# Mutating a minibinder against a phage tail collar protein

The target is a phage tail collar domain-containing protein from Bacteroidota.

Target sequence: MSFSGNAQDAMIGEVKLFAGNFAPRGWALCEGQLLSISSNSALFSILGTTYGGDGRTTFALPDLRGRTPIAPGTGPGLPTSRLGDRRGNTSVSKGDDAKTLPTLSLNYIIALQGIYPSRS

Starting minibinder: SPIKRVRRRVRLESGKEYTIRIKFNRRTGVADIFVYDEEGRQVLPTIQSPDAARKTDDELIEHAVEVIRVHQ

Co-folded model of the target and the binder:
């Protein structure tokens, strides 16, 4: 019996950064893809249609390509955010004066298999 | 190449045609399914079957068709 807490003990629905150019076995890249509910019922019970899908045949994973996740809720002096909200300007500034903060792209992965998380 | 690619055209009862492309990775067992309209635009998010090794091409196509029907 192992209690090491290694990656094999992921919770279903856990999201983490991964520097590889692939999804490890039991994980998927967070690219907004539709999954079948009938084949992924445990994950569906956690995500619902929060990120998309019809809720009858399919549901969607988060799409984190080009996005920074933030916590939902209302921090002091900050606007309210809800789980699954998508925000921000999708257009770049026109002209030659546009600036962005430096970024480095890493993959986000979500666990499809693992320990089912208990609700409190 | 570990990648198998399948392309099928389907016509639904609405009369609309779609092109379904499947990208199956033999090493991982994952299939990605892309649905395009007659203008070549991808009209659904990518459908992913993470355990497609046990499925035939026809089963994957039928899954895509069912998703299209629900979204019409």
């Amino acid at each position: 019996m192992s209690f090491s807490g290694n990656a094999q003990d992921a919770m279903i629905g856990e999201v983490k950064l991964f520097a590889g150019n692939f999804a490890p076995r039991g994980w998927a890249l967070c690219e907004g893809q539709l999954l079948s509910i009938s084949s992924n019922s445990a994950l569906f019970s956690i995500l619902g249609t929060t990120y998309g899908g019809d809720g009858r045949t399919t549901f969607a994973l988060p799409d984190l390509r080009g996005r920074t996740p933030i916590a939902p809720g209302t921090g002091p002096g900050l606007p309210t955010s809800r789980l699954g909200d998508r925000r921000g300007n999708t257009s770049v500034s026109k002209g030659d004066d546009a600036k962005t903060l430096p970024t480095l792209s890493l993959n986000y992965i979500i666990a499809l298999q693992g320990i089912y998380p208990s609700r409190s | 190449s570990p990648i198998k690619r399948v392309r099928r055209r389907v016509r639904l009862e609405s009369g609309k045609e779609y092109t379904i492309r499947i990208k199956f990775n033999r090493r991982t067992g994952v299939a990605d399914i892309f649905v395009y309209d007659e203008e070549g635009r991808q009209v659904l998010p990518t459908i992913q079957s993470p355990d497609a090794a046990r499925k035939t091409d026809d089963e994957l196509i039928e899954h895509a068709v069912e998703v299209i029907r629900v979204h019409q």

Every structure and binding outcome here is a computational prediction, and none comes from an experiment.

1. What does V70R do in the binder's helix? Prediction: the modelled interface deteriorates sharply. Val70 rests against the target's Asp54, so arginine might seem a natural partner. Instead it ends up near the target's Arg56, where repulsion between positive charges is a likely cost. The starting design remains the baseline.

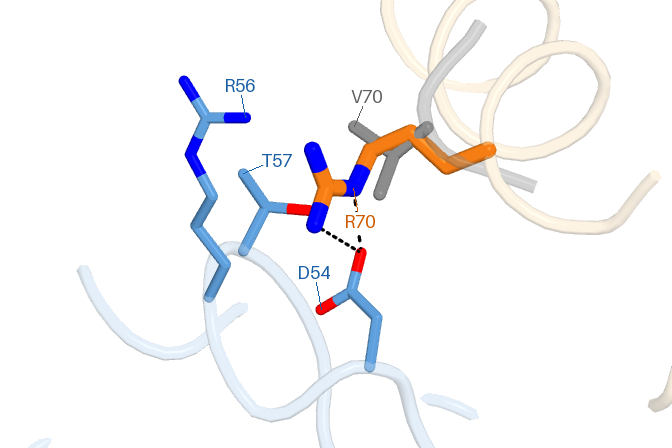
V70R with the old side chain in gray, the new one in orange, and target residues Asp54, Arg56 and Thr57 in blue. Here and below, any dashes link polar atoms that lie close in one sampled model; the discussion ignores those that don't recur across predictions.

2. How does P45L, in a binder loop, fare? Prediction: it scores far below the baseline and is dropped. Pro45 sits against the target's Leu34, whereas the leucine design cannot be placed reliably on the target. Leucine is also nonpolar, so proline's compact shape or its restraint on the backbone may be what matters.

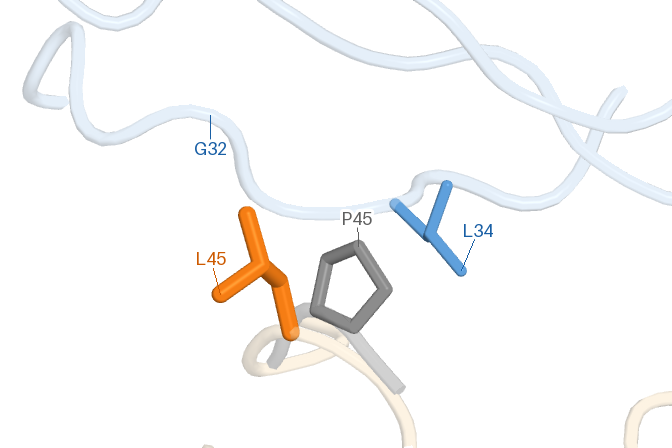
P45L overlaid on the baseline's pose, with target Gly32 and Leu34.

3. What about T46V, next along the loop? Prediction: the modelled interface improves, and this design becomes the baseline. Both residues make the same backbone-to-backbone hydrogen bond with the target's Leu34. Valine trades a hydroxyl for a methyl group, but the contacts do not explain the gain.

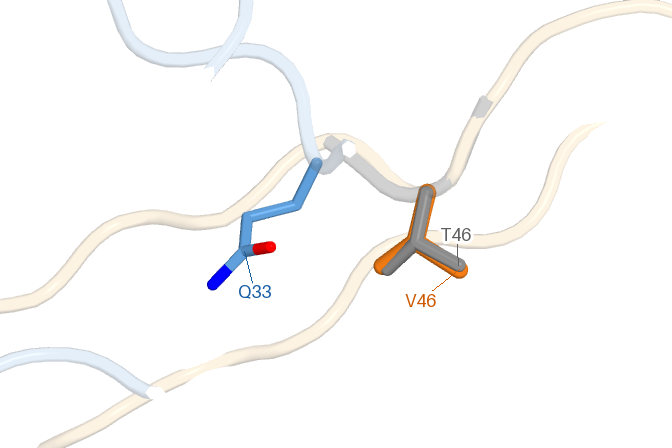
T46V beside the target's Gln33.

4. What happens with a polar residue in that loop, P45Q? Prediction: the mutation is expected to be severely damaging, so Pro45 stays. Proline's fit against the target's Leu34 again gives way to an uncertain binding arrangement. With polar and nonpolar replacements faring alike, the ring itself seems important.

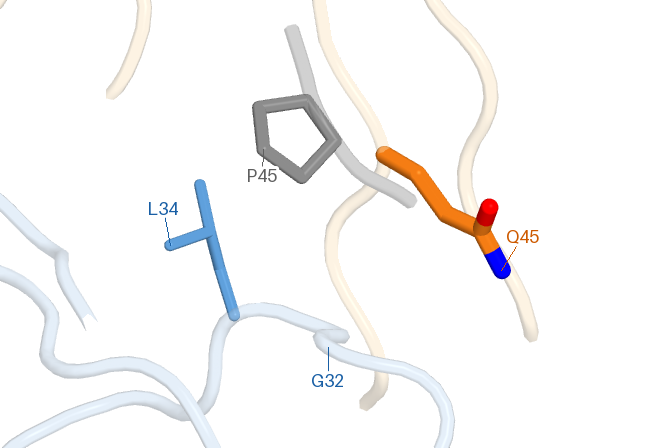
P45Q superimposed on the baseline's pose, near target Gly32 and Leu34.

5. How do two loop mutations, Q42R + P50N, act together? Prediction: computed affinity increases, and both join the baseline. Binder position 42 has no lasting contact with the target before or after. Pro50 touches the target's Leu35 and Leu112, while Asn50 keeps only Leu112. That offers no clear reason for the gain, and neither mutation can be credited alone.

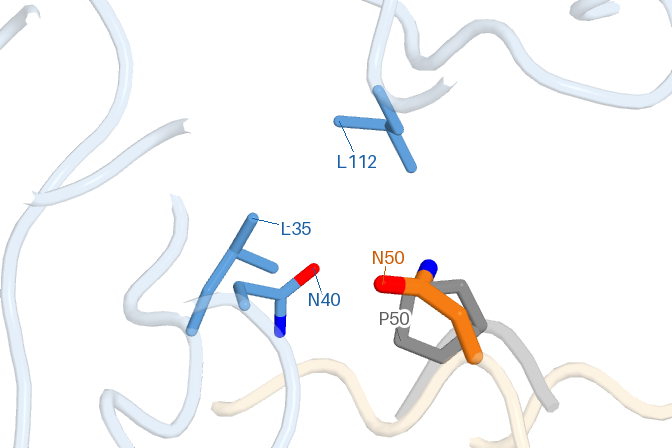
P50N among target residues Leu35, Asn40 and Leu112.

6. What follows from S49D + N50P? Prediction: modelled binding is reduced, and the pair is discarded. Position 49, on the binder's fourth strand, makes no consistent target contact as serine or aspartate, and position 50 meets the target's Leu112 either way. The cost could come from the added charge, the return of a rigid proline, or both.

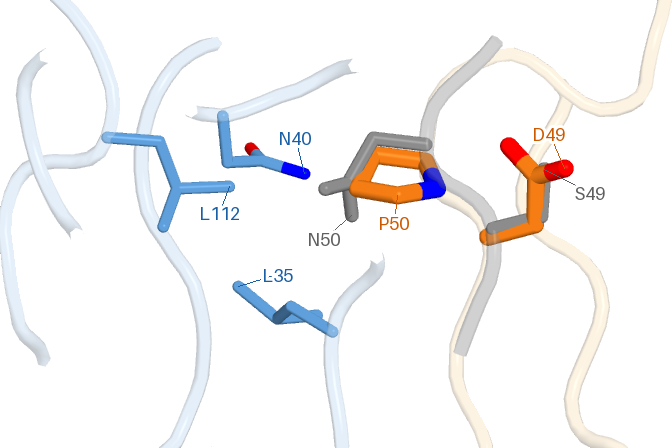
S49D + N50P, with the target's Leu35, Asn40 and Leu112.

7. Does lengthening the side chain with N50Q matter? Prediction: the design scores above the baseline and replaces it. Gln50 lies against the target's Leu112 just as Asn50 does, while the binder's Gln48 loses its contact with target Leu35. The extra methylene may let the amide settle more comfortably, although no new contact accounts for the improvement.

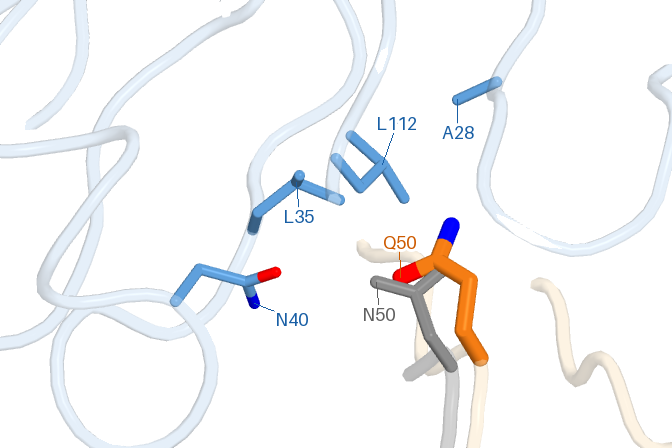
N50Q with target Ala28, Leu35, Asn40 and Leu112.

8. What is the effect of removing a loop charge with K55M? Prediction: computed binding is essentially unchanged, and the baseline keeps Lys55. The lysine only grazes the target's Ser39, and methionine finds no regular partner, which suggests that this position contributes little.

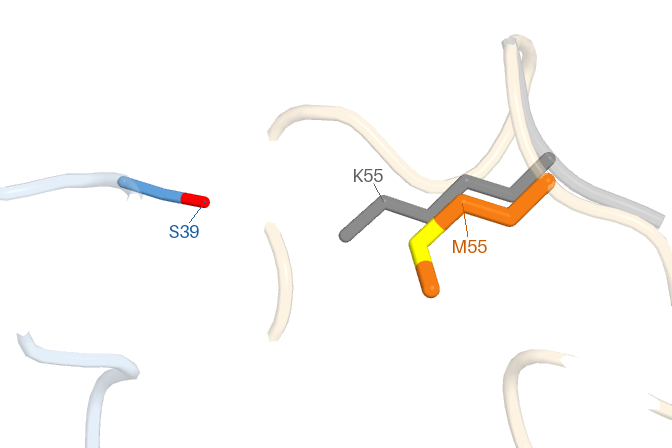
K55M near the target's Ser39.

9. How does an acidic side chain in the helix, V70E, compare? Prediction: it scores about level with the baseline, so Val70 stays. In the current baseline, valine touches both Asp54 and Arg56 of the target. Glutamate forms a salt bridge with Arg56 but also presses against the negatively charged Asp54, so attraction and repulsion plausibly cancel.

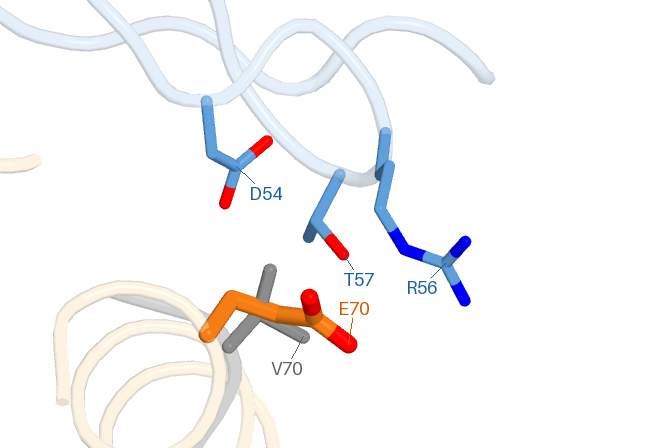
V70E alongside target Asp54, Arg56 and Thr57.

10. What does a large aromatic ring bring in Q50W? Prediction: expected affinity decreases, and Gln50 is retained. Tryptophan keeps the contact with the target's Leu112 and also reaches its Trp27 and Ala28, while the binder's Asp51 gains a hydrogen bond to target Ser39. These additions do not explain the decline, a reminder that touching more of the target need not mean fitting it better.

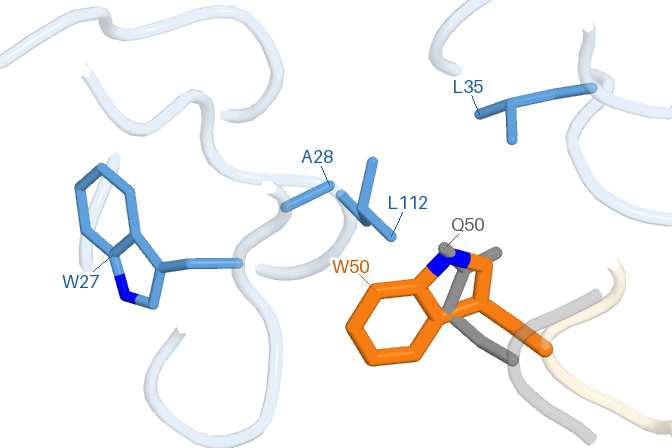
Q50W with the target's Trp27, Ala28, Leu35 and Leu112.

11. Does V67I, a small enlargement on the helix, make a difference? Prediction: it is tolerated in the model, with no real gain, and is not carried forward. Valine and isoleucine both lean on the target's Thr58. There appears to be room for the extra carbon, but nothing new for it to reach.

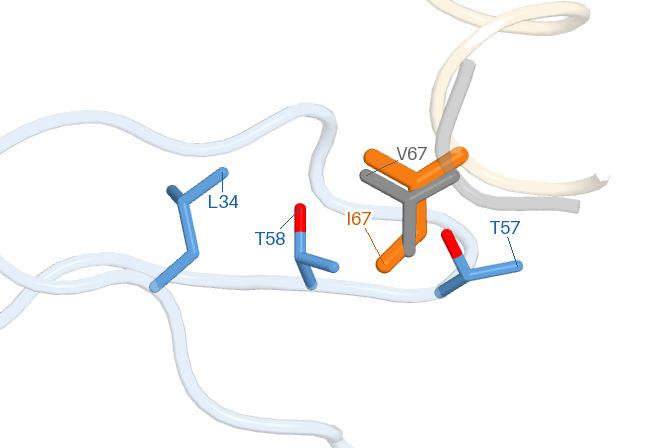
V67I near target Leu34, Thr57 and Thr58.

12. How does the fourth strand respond to I47F? Prediction: modelled binding is greatly reduced, so Ile47 stays. Isoleucine nestles against the target's Leu34, but with phenylalanine no dependable arrangement of the complex emerges. A broad, flat ring may not fit where the smaller branched side chain does.

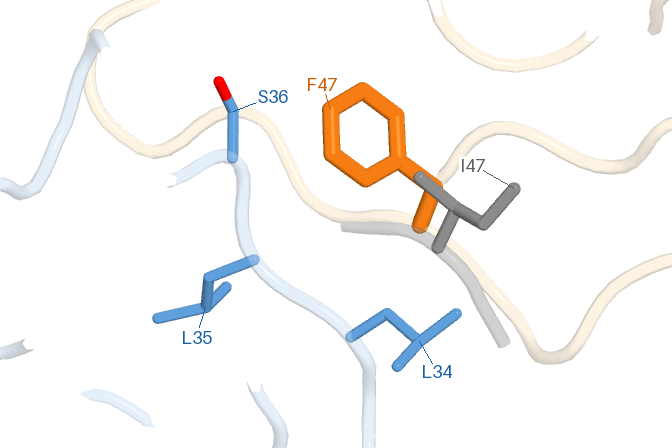
I47F with target residues Leu34, Leu35 and Ser36.

13. What comes of the loop pair V46T + D51T? Prediction: computed affinity holds about steady, and the baseline stands. Position 46 keeps its backbone hydrogen bond to the target's Leu34, while Thr51 loses the faint contact that Asp51 has with target Ser39. Since valine outscores threonine in design 3, D51T might be offsetting the reversal, but it is not tested alone.

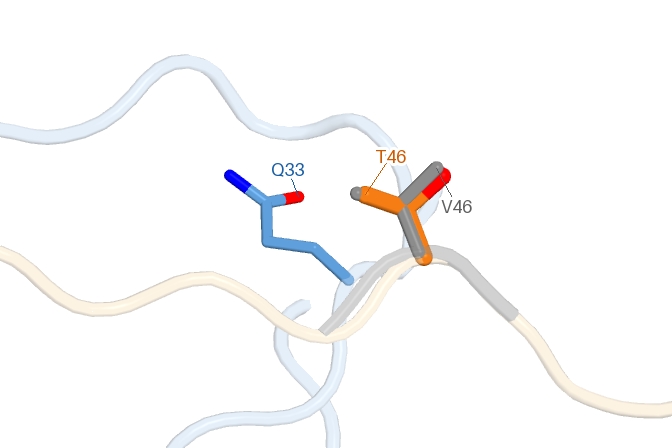
V46T next to the target's Gln33.

14. What does Q48R do on the fourth strand? Prediction: the design scores far below the baseline and is set aside. Gln48 hydrogen-bonds to the target's Gln33. Arginine loses that bond, although it still touches Gln33, keeps the backbone bond to target Leu34 and adds contact with Leu35. Elsewhere, binder Gln50 trades target Leu112 for a hydrogen bond to Asn40, and binder Val67 leaves target Thr58, suggesting a wider shift.

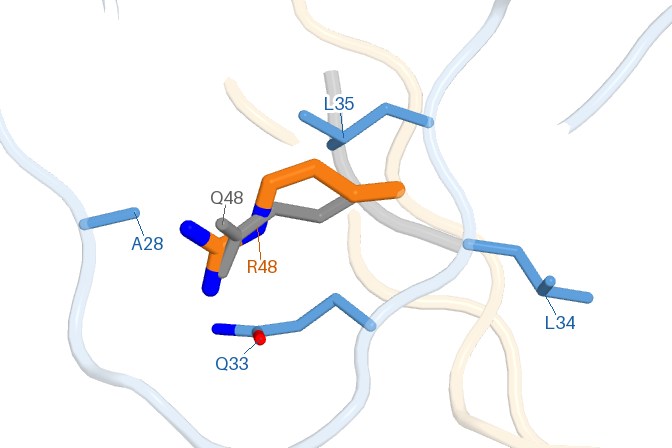
Q48R among target Ala28, Gln33, Leu34 and Leu35.

15. What about exchanging one ring for another on the helix, with H63F? Prediction: modelled binding is improved, and the mutation enters the baseline. His63 contacts the target's Ser36, whereas Phe63 spans both Ser36 and Thr58. The larger, less polar ring probably covers the carbon atoms of these small side chains more effectively.

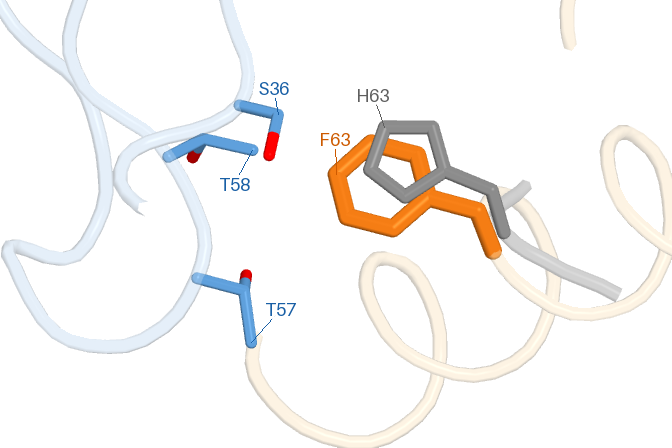
H63F with the target's Ser36, Thr57 and Thr58.

16. How does a branched hydrophobic residue fare on the strand, in Q48I? Prediction: the modelled interface deteriorates markedly, and Gln48 is kept. Like arginine, isoleucine touches the target's Gln33 and Leu35 and preserves the backbone bond to Leu34, but lacks the hydrogen bond to Gln33. The binder's Phe63 also moves from target Thr58 to Thr57. That missing bond, common to two very different replacements, is the likeliest cause.

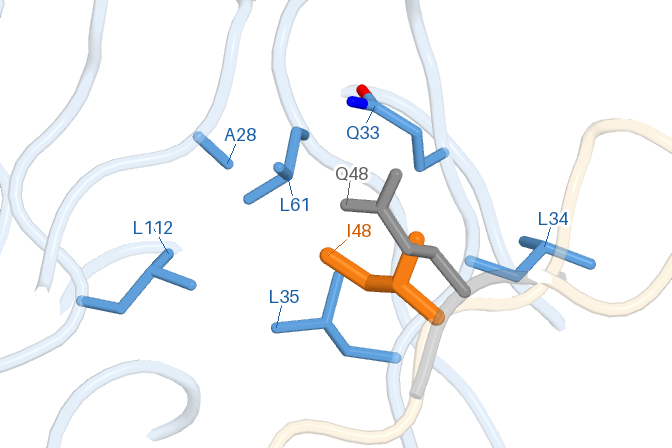
Q48I with nearby target residues, including Gln33, Leu34 and Leu35.

The best overall is design 15, which carries Q42R + T46V + P50Q + H63F relative to the start. It scores far above the starting design, and its interface is predicted with confidence.

Final sequence: SPIKRVRRRVRLESGKEYTIRIKFNRRTGVADIFVYDEEGRRVLPVIQSQDAARKTDDELIEFAVEVIRVHQ

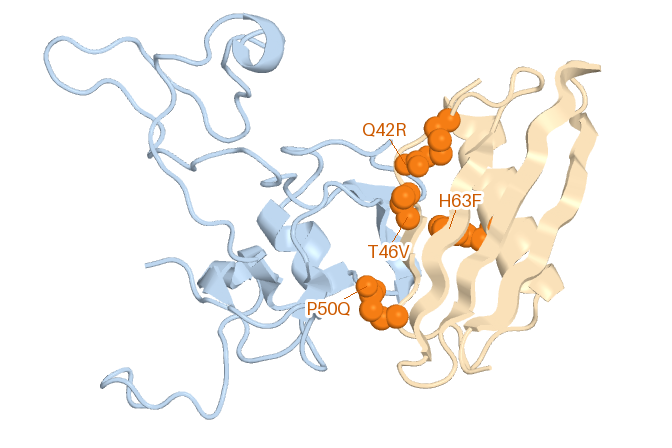
The final complex, with the target in pale blue, the binder in pale orange and the side chains that differ from the start as orange spheres.

The predictions favor a binder built around the target's Gln33 and Leu34. Binder Val46 and Gln48 hold Leu34 through backbone hydrogen bonds, while the rigid ring of Pro45 and the branched side chain of Ile47 fit against it. Position 46 does better with valine than threonine, and position 48 appears to need glutamine's hydrogen bond to Gln33. At position 50, beside the target's Leu112, a flexible glutamine is preferred to shorter asparagine or bulky tryptophan.

On the binder's helix, the predictions favor a nonpolar aromatic ring at 63, over target Ser36 and Thr58, and valine or isoleucine at 67, also against Thr58. Glu66 touches target Thr57 in the final model, though no alternative is tested. Valine suffices at 70, where the target's Asp54 and Arg56 present opposite charges and glutamate gains nothing.

The mutations predicted to be most damaging, and so the ones to avoid, are replacements of Pro45 or Gln48, phenylalanine at 47 and arginine at 70.